# Design review: a nanobody against a KANL3/Tex30 hydrolase-like domain

The target is a KANL3/Tex30 alpha/beta hydrolase-like domain-containing protein, or one domain of it: MPQDDELPTPRGPARADQDDELPTPRGPARVDTDVPTGAPSALLVLGHGAGGDVDAPDLRALRDAAVGAGLVVARVTQPYRVAGRRAPAPAGHLDEAWTAVLAVLRQRHPGVPLLVGGRSSGARVACRTAPAVGAAGVVALAFPLHPPSSPERSRAAELATGLPTLVVNGDRDPFGVPEPGPGVSVVTRPGERHDLRKDPAGTAALVCDWLHSQAWTQT

The starting binder is a 119-residue nanobody (VHH): QVQLAETGGGLVQPGGARTLSCAASESNIRFATMGWYRQAPGKPRELVAEIIGNVYPRYGDSLKGRFTISRDNAANTVNLQMNNLAPEDTALYYCNAIRFRGVNVYEYWGQGTQVTVSS

This is the structural model for those sequences.
């Protein structure tokens, strides 16, 4: 019988004391960091959506494209998701945990601009906290402008970050599409819905072109 | 002011082919995307094809394989080769481009060129 492939043993699972699990006032968060070749041009930190995780297709595609463009990319799993809950914590708890993680990540990557972003509820967290955490720019994927059933309950004020901000939404997103504003660029993706799943690679390429236009890529 | 100019429209028989071309009026502008949309009577405008960033093409869901987009970034032109045309392809075809400048997104549309596939 052929012997079992000795699979190259993955280095075993991450230990609880590794630097990819960080304490926050709301419990531990998890951080998945991907580094580029050469000297990084910026640090991009990304949050996930409500009930989701950092493996959403648009977040993975953006991580791959941004690392290829010379950025360090850190994807942050909120404490409620680390704890196995799908119902998101209150917005203030999300912001507090996120801010604590960013303080650590900035110290780990000194000398490069901090860029913050995420998808859906994670995009809102990034927008709300960006000035206070010292971000240089914001990337918001599928920004949930309003609940689908309540267009009058707008969250547009969260986009007033005072920083260069890119919003990328599907044109069929039932959470709406924000209007552009001072410092806020809005691009729609034709045929995309809230999950941006039809062409995540194209969405990521568009974001990286914007990052380039802001001089945040290696090339 | 930047303008996009389409050429290549007209009447074509079913099964035929056409190449649409679009040129930007200025050559010193870097566009994030260039591409083609179409609008048939009574229908919403839809993506036909676009090239994003470093020549990453995207096609509309039902158009892949029959249409080919190409882009010359130095000349700021984009071409759409359309093969095996059917009456369903009859539409006004618009050139589109997006540019990032500072913190703003600028979107440009041509006036459109009509393609009519007669049966």
């Amino acid at each position: 019988m052929p012997q079992d492939d000795e699979l190259p043993t993955p280095r075993g699972p991450a230990r609880a004391d590794q630097d990819d699990e960080l304490p926050t006032p709301r419990g531990p968060a998890r951080v998945d960091t991907d580094v580029p070749t050469g000297a990084p041009s910026a640090l991009l930190v990304l949050g996930h959506g409500a009930g989701g995780d950092v493996d959403a297709p648009d977040l993975r595609a953006l991580r791959d494209a941004a690392v290829g463009a010379g950025l360090v990319v850190a994807r942050v799993t909120q404490p409620y998701r680390v704890a196995g809950r799908r119902a998101p914590a209150p917005a203030g708890h999300l912001d507090e945990a996120w801010t604590a993680v960013l303080a650590v990540l900035r110290q780990r990557h000194p000398g490069v601009p901090l860029l913050v972003g995420g998808r859906s509820s994670g995009a809102r967290v990034a927008c709300r906290t960006a000035p206070a955490v010292g971000a240089a720019g914001v990337v918001a994927l599928a920004f949930p402008l309003h609940p689908p059933s309540s267009p009058e309950r707008s969250r547009a004020a969260e986009l007033a970050t005072g920083l260069p901000t890119l919003v990328v939404n599907g044109d069929r997103d039932p959470f709406g599409v924000p209007e552009p504003g001072p410092g806020v660029s809005v691009v729609t993706r034709p045929g995309e819905r809230h999950d941006l799943r039809k062409d995540p690679a194209g969405t990521a390429a568009l974001v990286c072109d914007w990052l380039h236009s802001q001089a945040w890529t290696q090339t | 002011q930047v303008q996009l100019a389409e050429t290549g429209g007209g009447l074509v028989q079913p099964g035929g082919a056409r190449t649409l071309s679009c040129a930007a009026s200025e050559s010193n502008i870097r566009f994030a995307t260039m591409g083609w949309y179409r609008q048939a009577p009574g229908k919403p405008r839809e993506l036909v094809a676009e090239i994003i960033g470093n020549v990453y093409p995207r096609y509309g869901d039902s158009l892949k394989g029959r249409f080919t987009i190409s882009r010359d970034n130095a000349a700021n032109t984009v071409n759409l080769q359309m093969n095996n045309l059917a009456p369903e392809d009859t539409a006004l075809y618009y050139c589109n481009a997006i540019r990032f400048r500072g913190v703003n997104v600028y979107e440009y549309w041509g006036q459109g060129t009509q393609v009519t596939v007669s049966s």

The site spans a target strand carrying Ser185, Val187 and Arg189, loop residues Pro190 and Asp199, and a helix running from Ala201 to Gln214. The binder's CDR1 meets the helix near Asp209, CDR2 covers its beginning, CDR3 reaches across helix and strand, and the framework rests against Pro190.

Numbering is sequential along each chain and follows no antibody scheme. All structures and outcomes here are computed predictions, not measurements.

## Round 1: Asn54Gly

The binder's Asn54, in CDR2, has no steady contact with the target. According to the structural model, changing it to glycine increases binding, and the edit is kept. Gly54 makes no steady contact either, while binder Ala32 and Val103 lose touch with target Asp209 and Pro164, respectively. Contacts do not explain the gain, though glycine may ease the loop's turn.

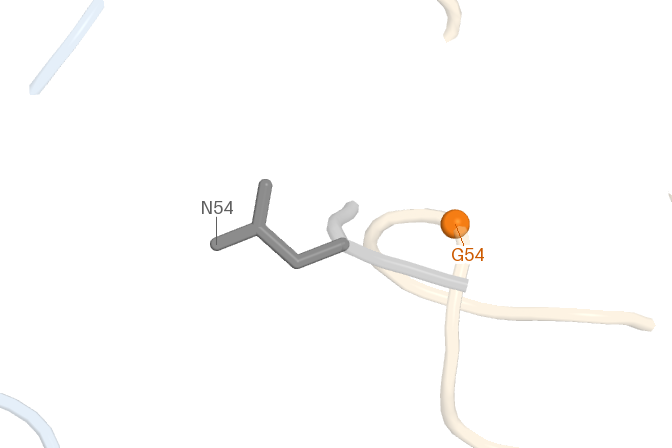
Asn54Gly, with no target residue near enough to draw; close-ups show the old side chain in gray, the new in orange and target residues in blue. Here and below, any dashes link polar atoms that lie close in one sampled model; the discussion ignores those that don't recur across predictions.

## Round 2: Thr33Leu

Thr33, in CDR1, only grazes target Leu206. Were the binder to take on leucine here, the predicted result would be weaker binding, so the incumbent, the best design so far, stays. Leu33 finds no steady partner. The contacts lost in round 1 return, but framework Tyr37 leaves target Pro190, suggesting a subtle shift in fit.

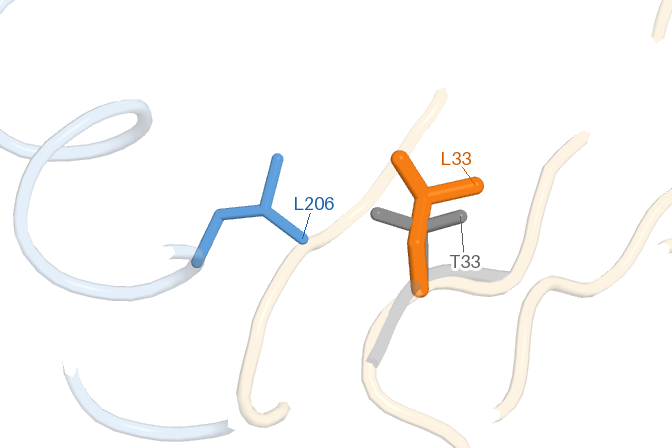
Thr33Leu beside target Leu206.

## Round 3: Phe100Ser and Val103Tyr

In CDR3, Phe100 nestles among target Leu166, Val187, Leu206, Asp209 and Trp210, while Val103 touches target Gly183 and makes a backbone hydrogen bond to Ser185. Modelling the two edits together suggests far poorer binding, and neither is kept. The variant cannot be placed reliably on the target. Losing the ring is a plausible cause, but this round cannot separate the edits.

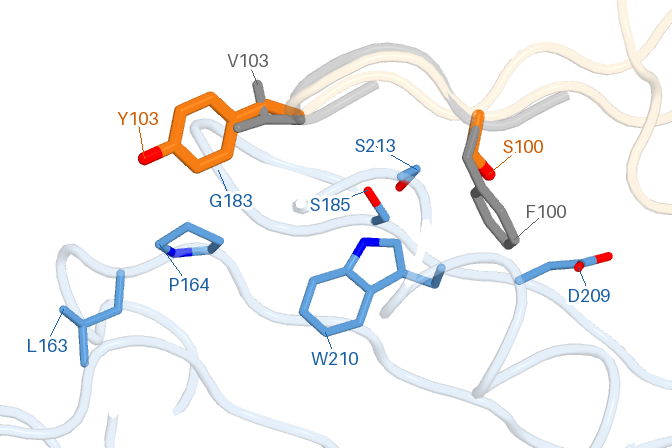
Phe100Ser and Val103Tyr laid onto the earlier pose, with target residues including Gly183, Ser185, Asp209 and Trp210.

## Round 4: Val103Pro

The same Val103, next to target Gly183 and Ser185, becomes proline. Relative to the incumbent, this makes the predicted interaction stronger, and it is carried forward. Pro103 only brushes Ser185, and binder Tyr37 loses target Pro190. With no contact gained, the benefit may come from proline holding CDR3 in a suitable shape.

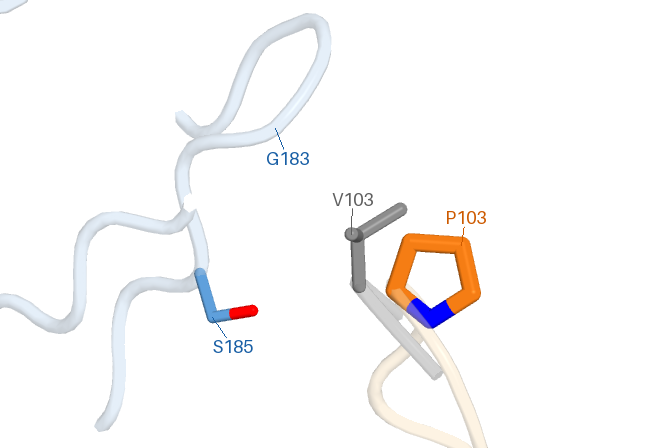
Val103Pro with target Gly183 and Ser185.

## Round 5: Thr33Leu and Glu107His

Binder Thr33 lightly touches target Leu206, and Glu107, in CDR3, has no steady partner. According to the model, the pair of edits increases binding, and both join the incumbent. Leu33 again makes no lasting contact, while His107 just reaches target Val186. Round 2 makes His107 the tempting explanation, but it is never tested alone and the background now includes Pro103, so the credit stays with the pair.

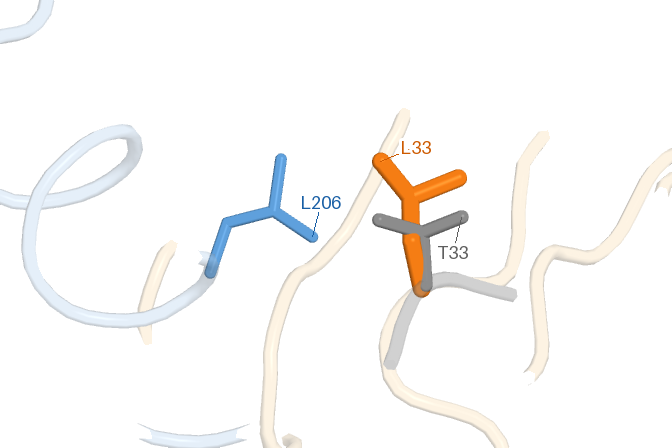
The Thr33Leu edit near target Leu206.

## Round 6: Phe100Leu

The binder's Phe100 occupies the largely hydrophobic patch around target Val187, Leu206 and Trp210. Were it to become leucine, the expected result would be a large loss of binding, so Phe100 stays. No dependable bound arrangement emerges. Hydrophobicity alone seems insufficient, and the patch may need the ring's size and flat face.

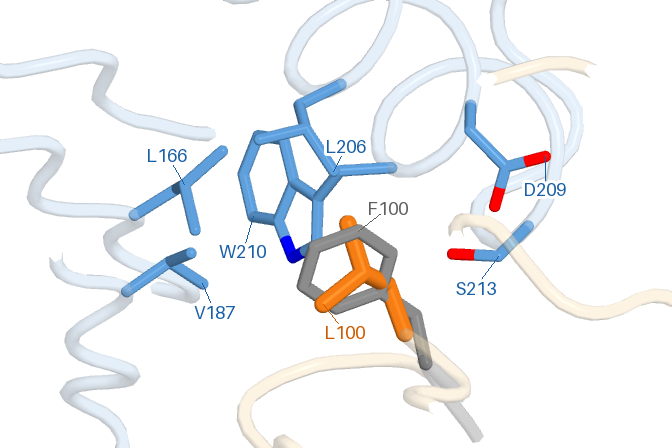
Phe100Leu among target Leu166, Val187, Leu206, Asp209 and Trp210.

## Round 7: Pro57Lys

Pro57, in CDR2, has no lasting target contact. Evaluating lysine here suggests better predicted binding, and the edit is adopted. Lys57 also lacks a steady partner, but its neighbour Tyr56 now packs against target Asp199 and recovers a hydrogen bond to it seen in the starting design. Removing proline's backbone restraint may let Tyr56 settle.

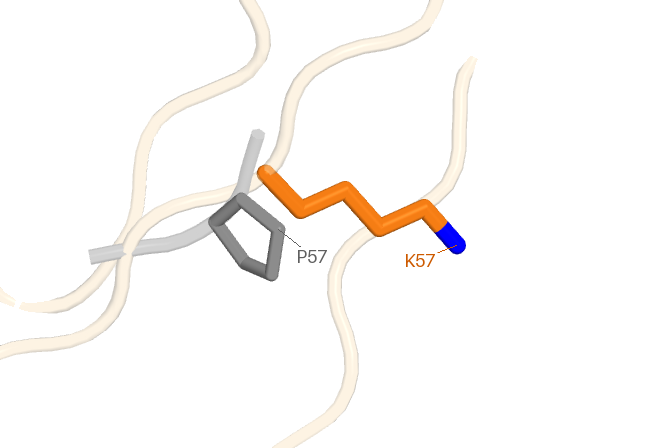
Pro57Lys, with no target residue close enough to show.

## Round 8: Val105Pro

In the incumbent, CDR3's Val105 lies against target Ser185 and forms a backbone hydrogen bond with it. Proline here makes the modelled interaction far weaker and is not kept. Pro105 has no steady contact, and the binder sits differently. Proline lacks an amide hydrogen and restricts the backbone, either of which could disrupt pairing with the target strand.

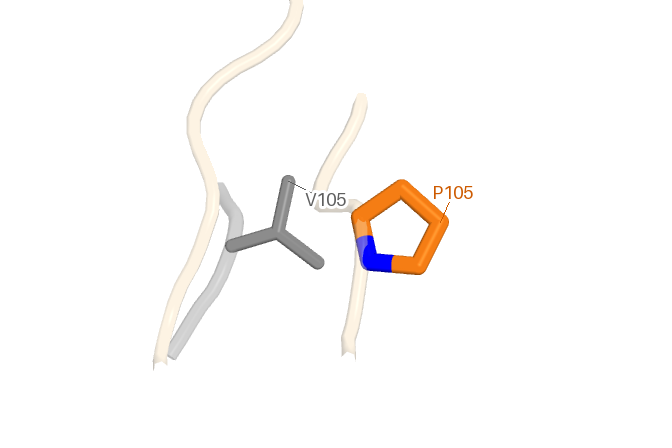
Val105Pro, with the old binder laid onto the new pose and no target residue near enough to draw.

## Round 9: Phe100Ala

Alanine replaces the binder ring that spans target Leu166, Val187, Leu206, Asp209 and Trp210. According to the structural model, this greatly decreases binding, and the incumbent stands. The pose changes, and Ala100 touches only Asp209. A methyl group is probably too small to bridge strand and helix.

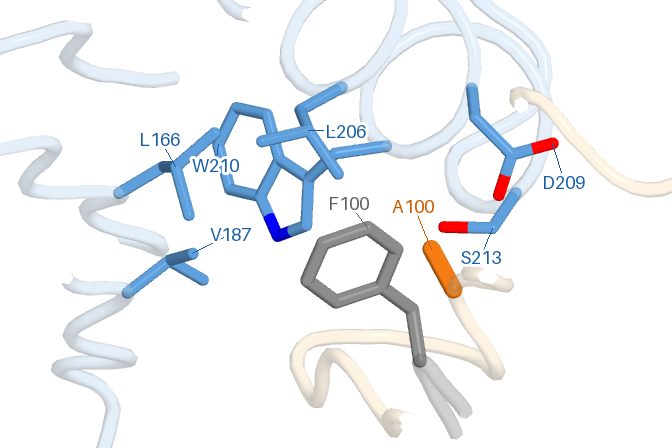
Phe100Ala with target Leu166, Val187, Leu206, Asp209 and Trp210.

## Round 10: Tyr56Phe and Arg58Tyr

In CDR2, Tyr56 hydrogen-bonds to target Asp199 and lies along Ala201, Gly202 and Ala205. Binder Arg58 forms a salt bridge with Asp199 and a hydrogen bond to the backbone of target Pro190. Were the binder to take on both edits, predicted binding would fall sharply, so neither is kept. The model finds no convincing placement. Removing both the hydroxyl and the charge may leave Asp199 poorly paired, though each edit's share is unknown.

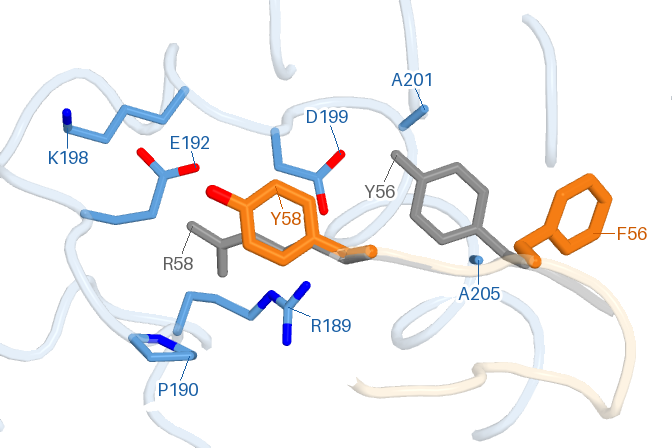
Tyr56Phe and Arg58Tyr laid onto the earlier pose, near target Arg189, Pro190, Asp199, Ala201 and Ala205.

## Round 11: Arg58Glu

Binder Arg58 pairs with target Asp199 but also sits near the like-charged target Arg189. Modelling the charge reversal suggests far poorer binding, and arginine stays. No reliable pose results. Repulsion from Asp199 and loss of the bond to Pro190 probably outweigh any attraction to Arg189.

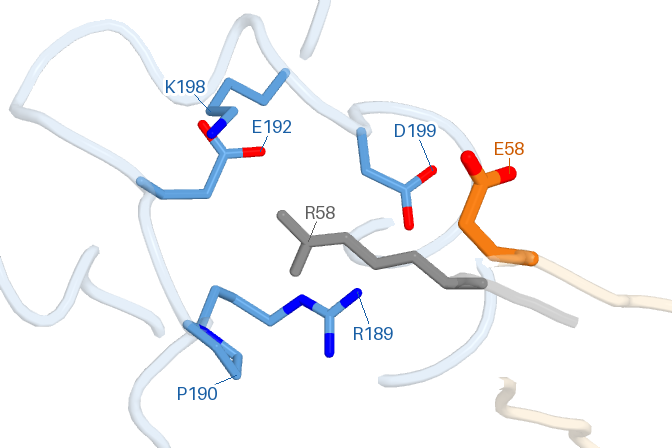
Arg58Glu with target Arg189, Pro190, Glu192, Lys198 and Asp199.

## Round 12: Pro103Asp

In the current incumbent, Pro103 makes a backbone hydrogen bond to target Ser185. Aspartate leaves the predicted interaction about as strong as before, and proline is retained. Asp103 rests against target Gly183 instead. Tolerance of such different side chains suggests that this position occupies no tight pocket.

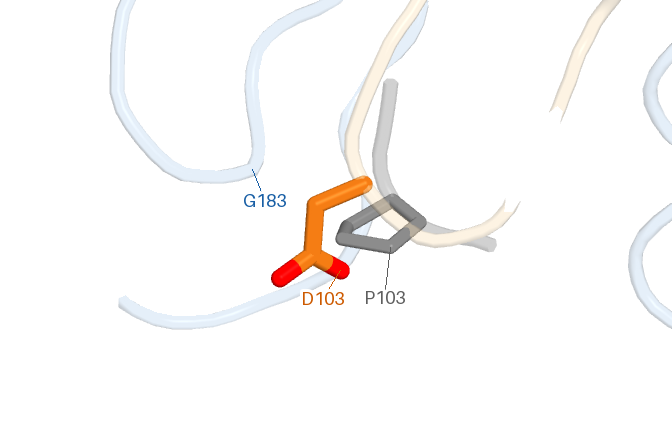
Pro103Asp beside target Gly183.

## Round 13: Arg58Gln

Neutral glutamine replaces the binder arginine that links target Asp199 and Pro190. According to the model, binding decreases greatly, and the edit is dropped. Gln58 touches and hydrogen-bonds to Asp199, but the salt bridge and the Pro190 bond are gone, and binder Tyr56 no longer packs against Asp199. Polarity apparently cannot replace arginine's charge and reach.

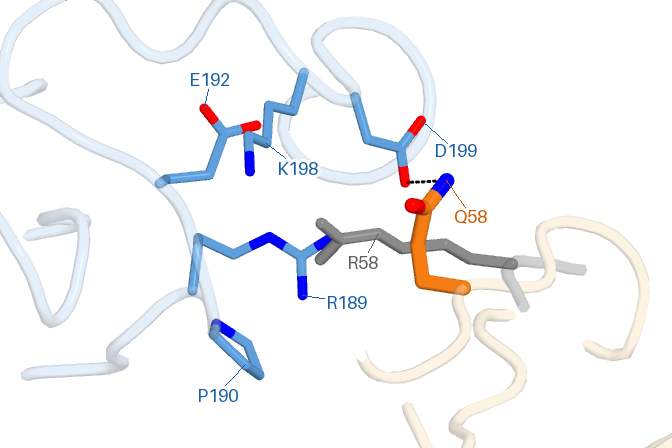
Arg58Gln near target Arg189, Pro190 and Asp199.

## Round 14: Phe100Lys

Binder Phe100 touches the acidic target Asp209 as well as its hydrophobic neighbours. Were lysine to take its place, the computed result would be a large loss of binding, so the incumbent holds. The binder's position becomes uncertain. Burying a charge in this patch probably costs more than pairing with Asp209 could repay.

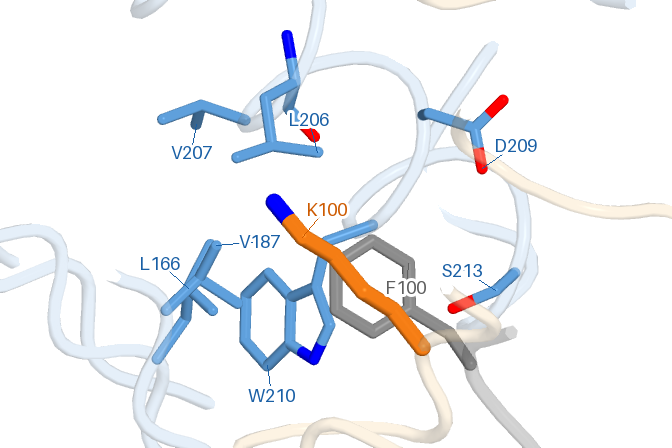
Phe100Lys laid onto the earlier pose, among target Leu166, Val187, Leu206, Asp209 and Trp210.

## Round 15: Phe100Ser

Serine, this time as a single edit, replaces the binder ring lying against target Val187, Leu206 and Trp210. The prediction suggests far poorer binding, and Phe100 remains. There is no trustworthy pose, presumably because a small polar group leaves the patch uncovered. This edit could therefore account for round 3, while the effect of Val103Tyr remains unknown.

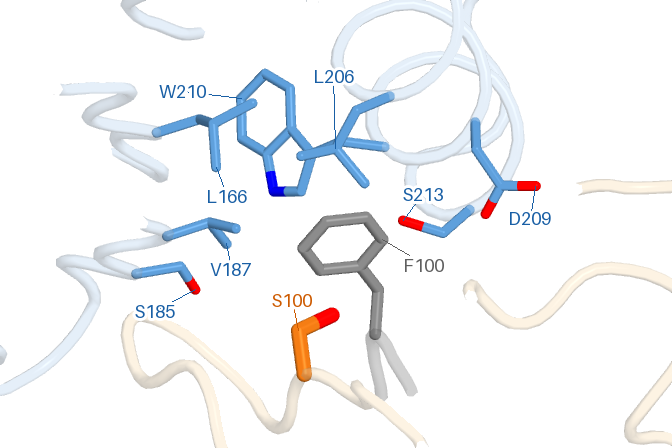
Phe100Ser laid onto the earlier pose, with target Leu166, Val187, Leu206, Asp209 and Trp210.

## Round 16: Tyr56Arg

Binder Tyr56 bonds to target Asp199 and covers Ala201, Gly202 and Ala205. Relative to the incumbent, arginine makes the predicted interaction weaker and is set aside. Arg56 forms a salt bridge with Asp199 and touches Ala201, but binder Arg58 loses its own bridge and Phe100 loses target Leu166. Binder Leu33, Gly102 and Pro103 gain contacts, evidently without compensating. The arginines may compete for Asp199 while leaving the helix less covered.

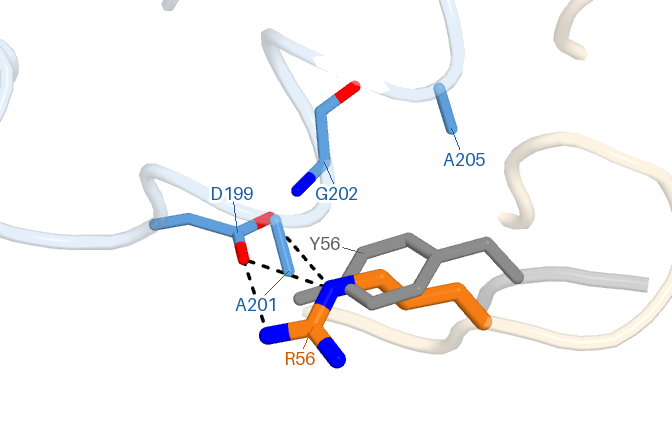
Tyr56Arg with target Asp199, Ala201, Gly202 and Ala205.

## Round 17: Ala32Lys

Ala32, in CDR1, sits against target Asp209. According to the structural model, lysine here greatly decreases binding, and alanine stays. Lys32 touches Asp209 without forming a salt bridge, while binder Arg30 loses its bridge to that residue and Tyr56 lets go of target Asp199. Despite new packing by binder Leu33 and Val105, the long side chain seems to unsettle the existing polar pairs.

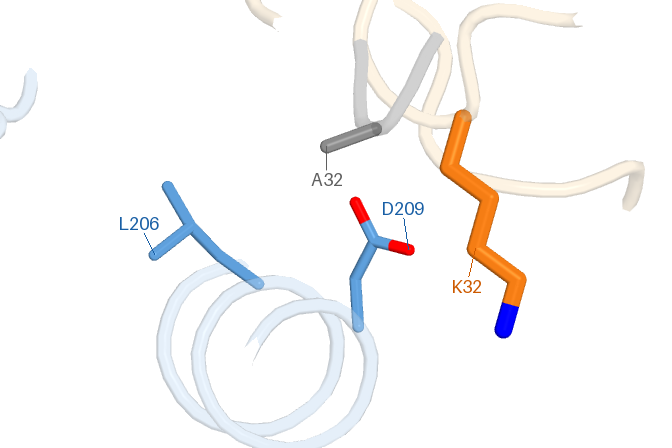
Ala32Lys beside target Leu206 and Asp209.

## The final design

The best design carries Thr33Leu, Asn54Gly, Pro57Lys, Val103Pro and Glu107His: QVQLAETGGGLVQPGGARTLSCAASESNIRFALMGWYRQAPGKPRELVAEIIGGVYKRYGDSLKGRFTISRDNAANTVNLQMNNLAPEDTALYYCNAIRFRGPNVYHYWGQGTQVTVSS

It is predicted to bind far better than the start, and its interface is modelled with confidence.

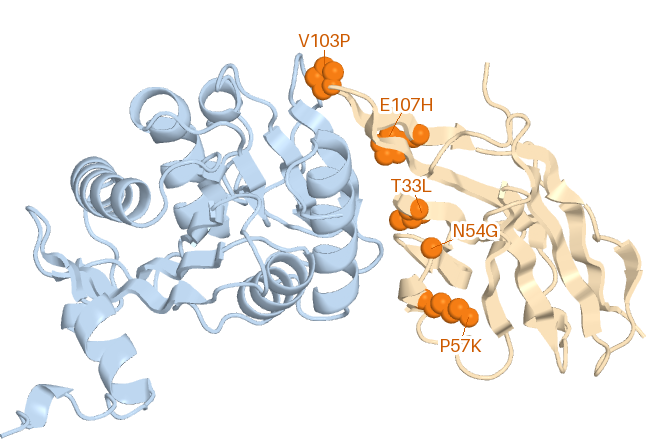
The final complex, with the target pale blue, the binder pale orange and side chains that differ from the start as orange spheres.

## What this target wants

The predictions favor a large aromatic side chain at binder position 100, between the target's strand and helix; leucine, alanine, serine and lysine all fall far short of phenylalanine. They also favor Arg58, whose charge and length engage target Asp199 and Pro190, alongside Tyr56 lying on the helix. Position 105 appears to need a backbone free to bond with target Ser185, and a small residue at 32 seems to leave room for Arg30 to pair with target Asp209.

Binder Glu50 and Asp61 form modelled salt bridges with target Arg189 and Lys198, and binder Tyr37, Leu47 and Ile52 add packing, but no edit tests these positions.

The predicted gains come from loop positions at the margins of the interface, plausibly through loop shape. The predictions favor exploring there while avoiding proline at 105, loss of the positive charge at 58, and long basic residues at 32 or 56, where the nearby target aspartates already have partners.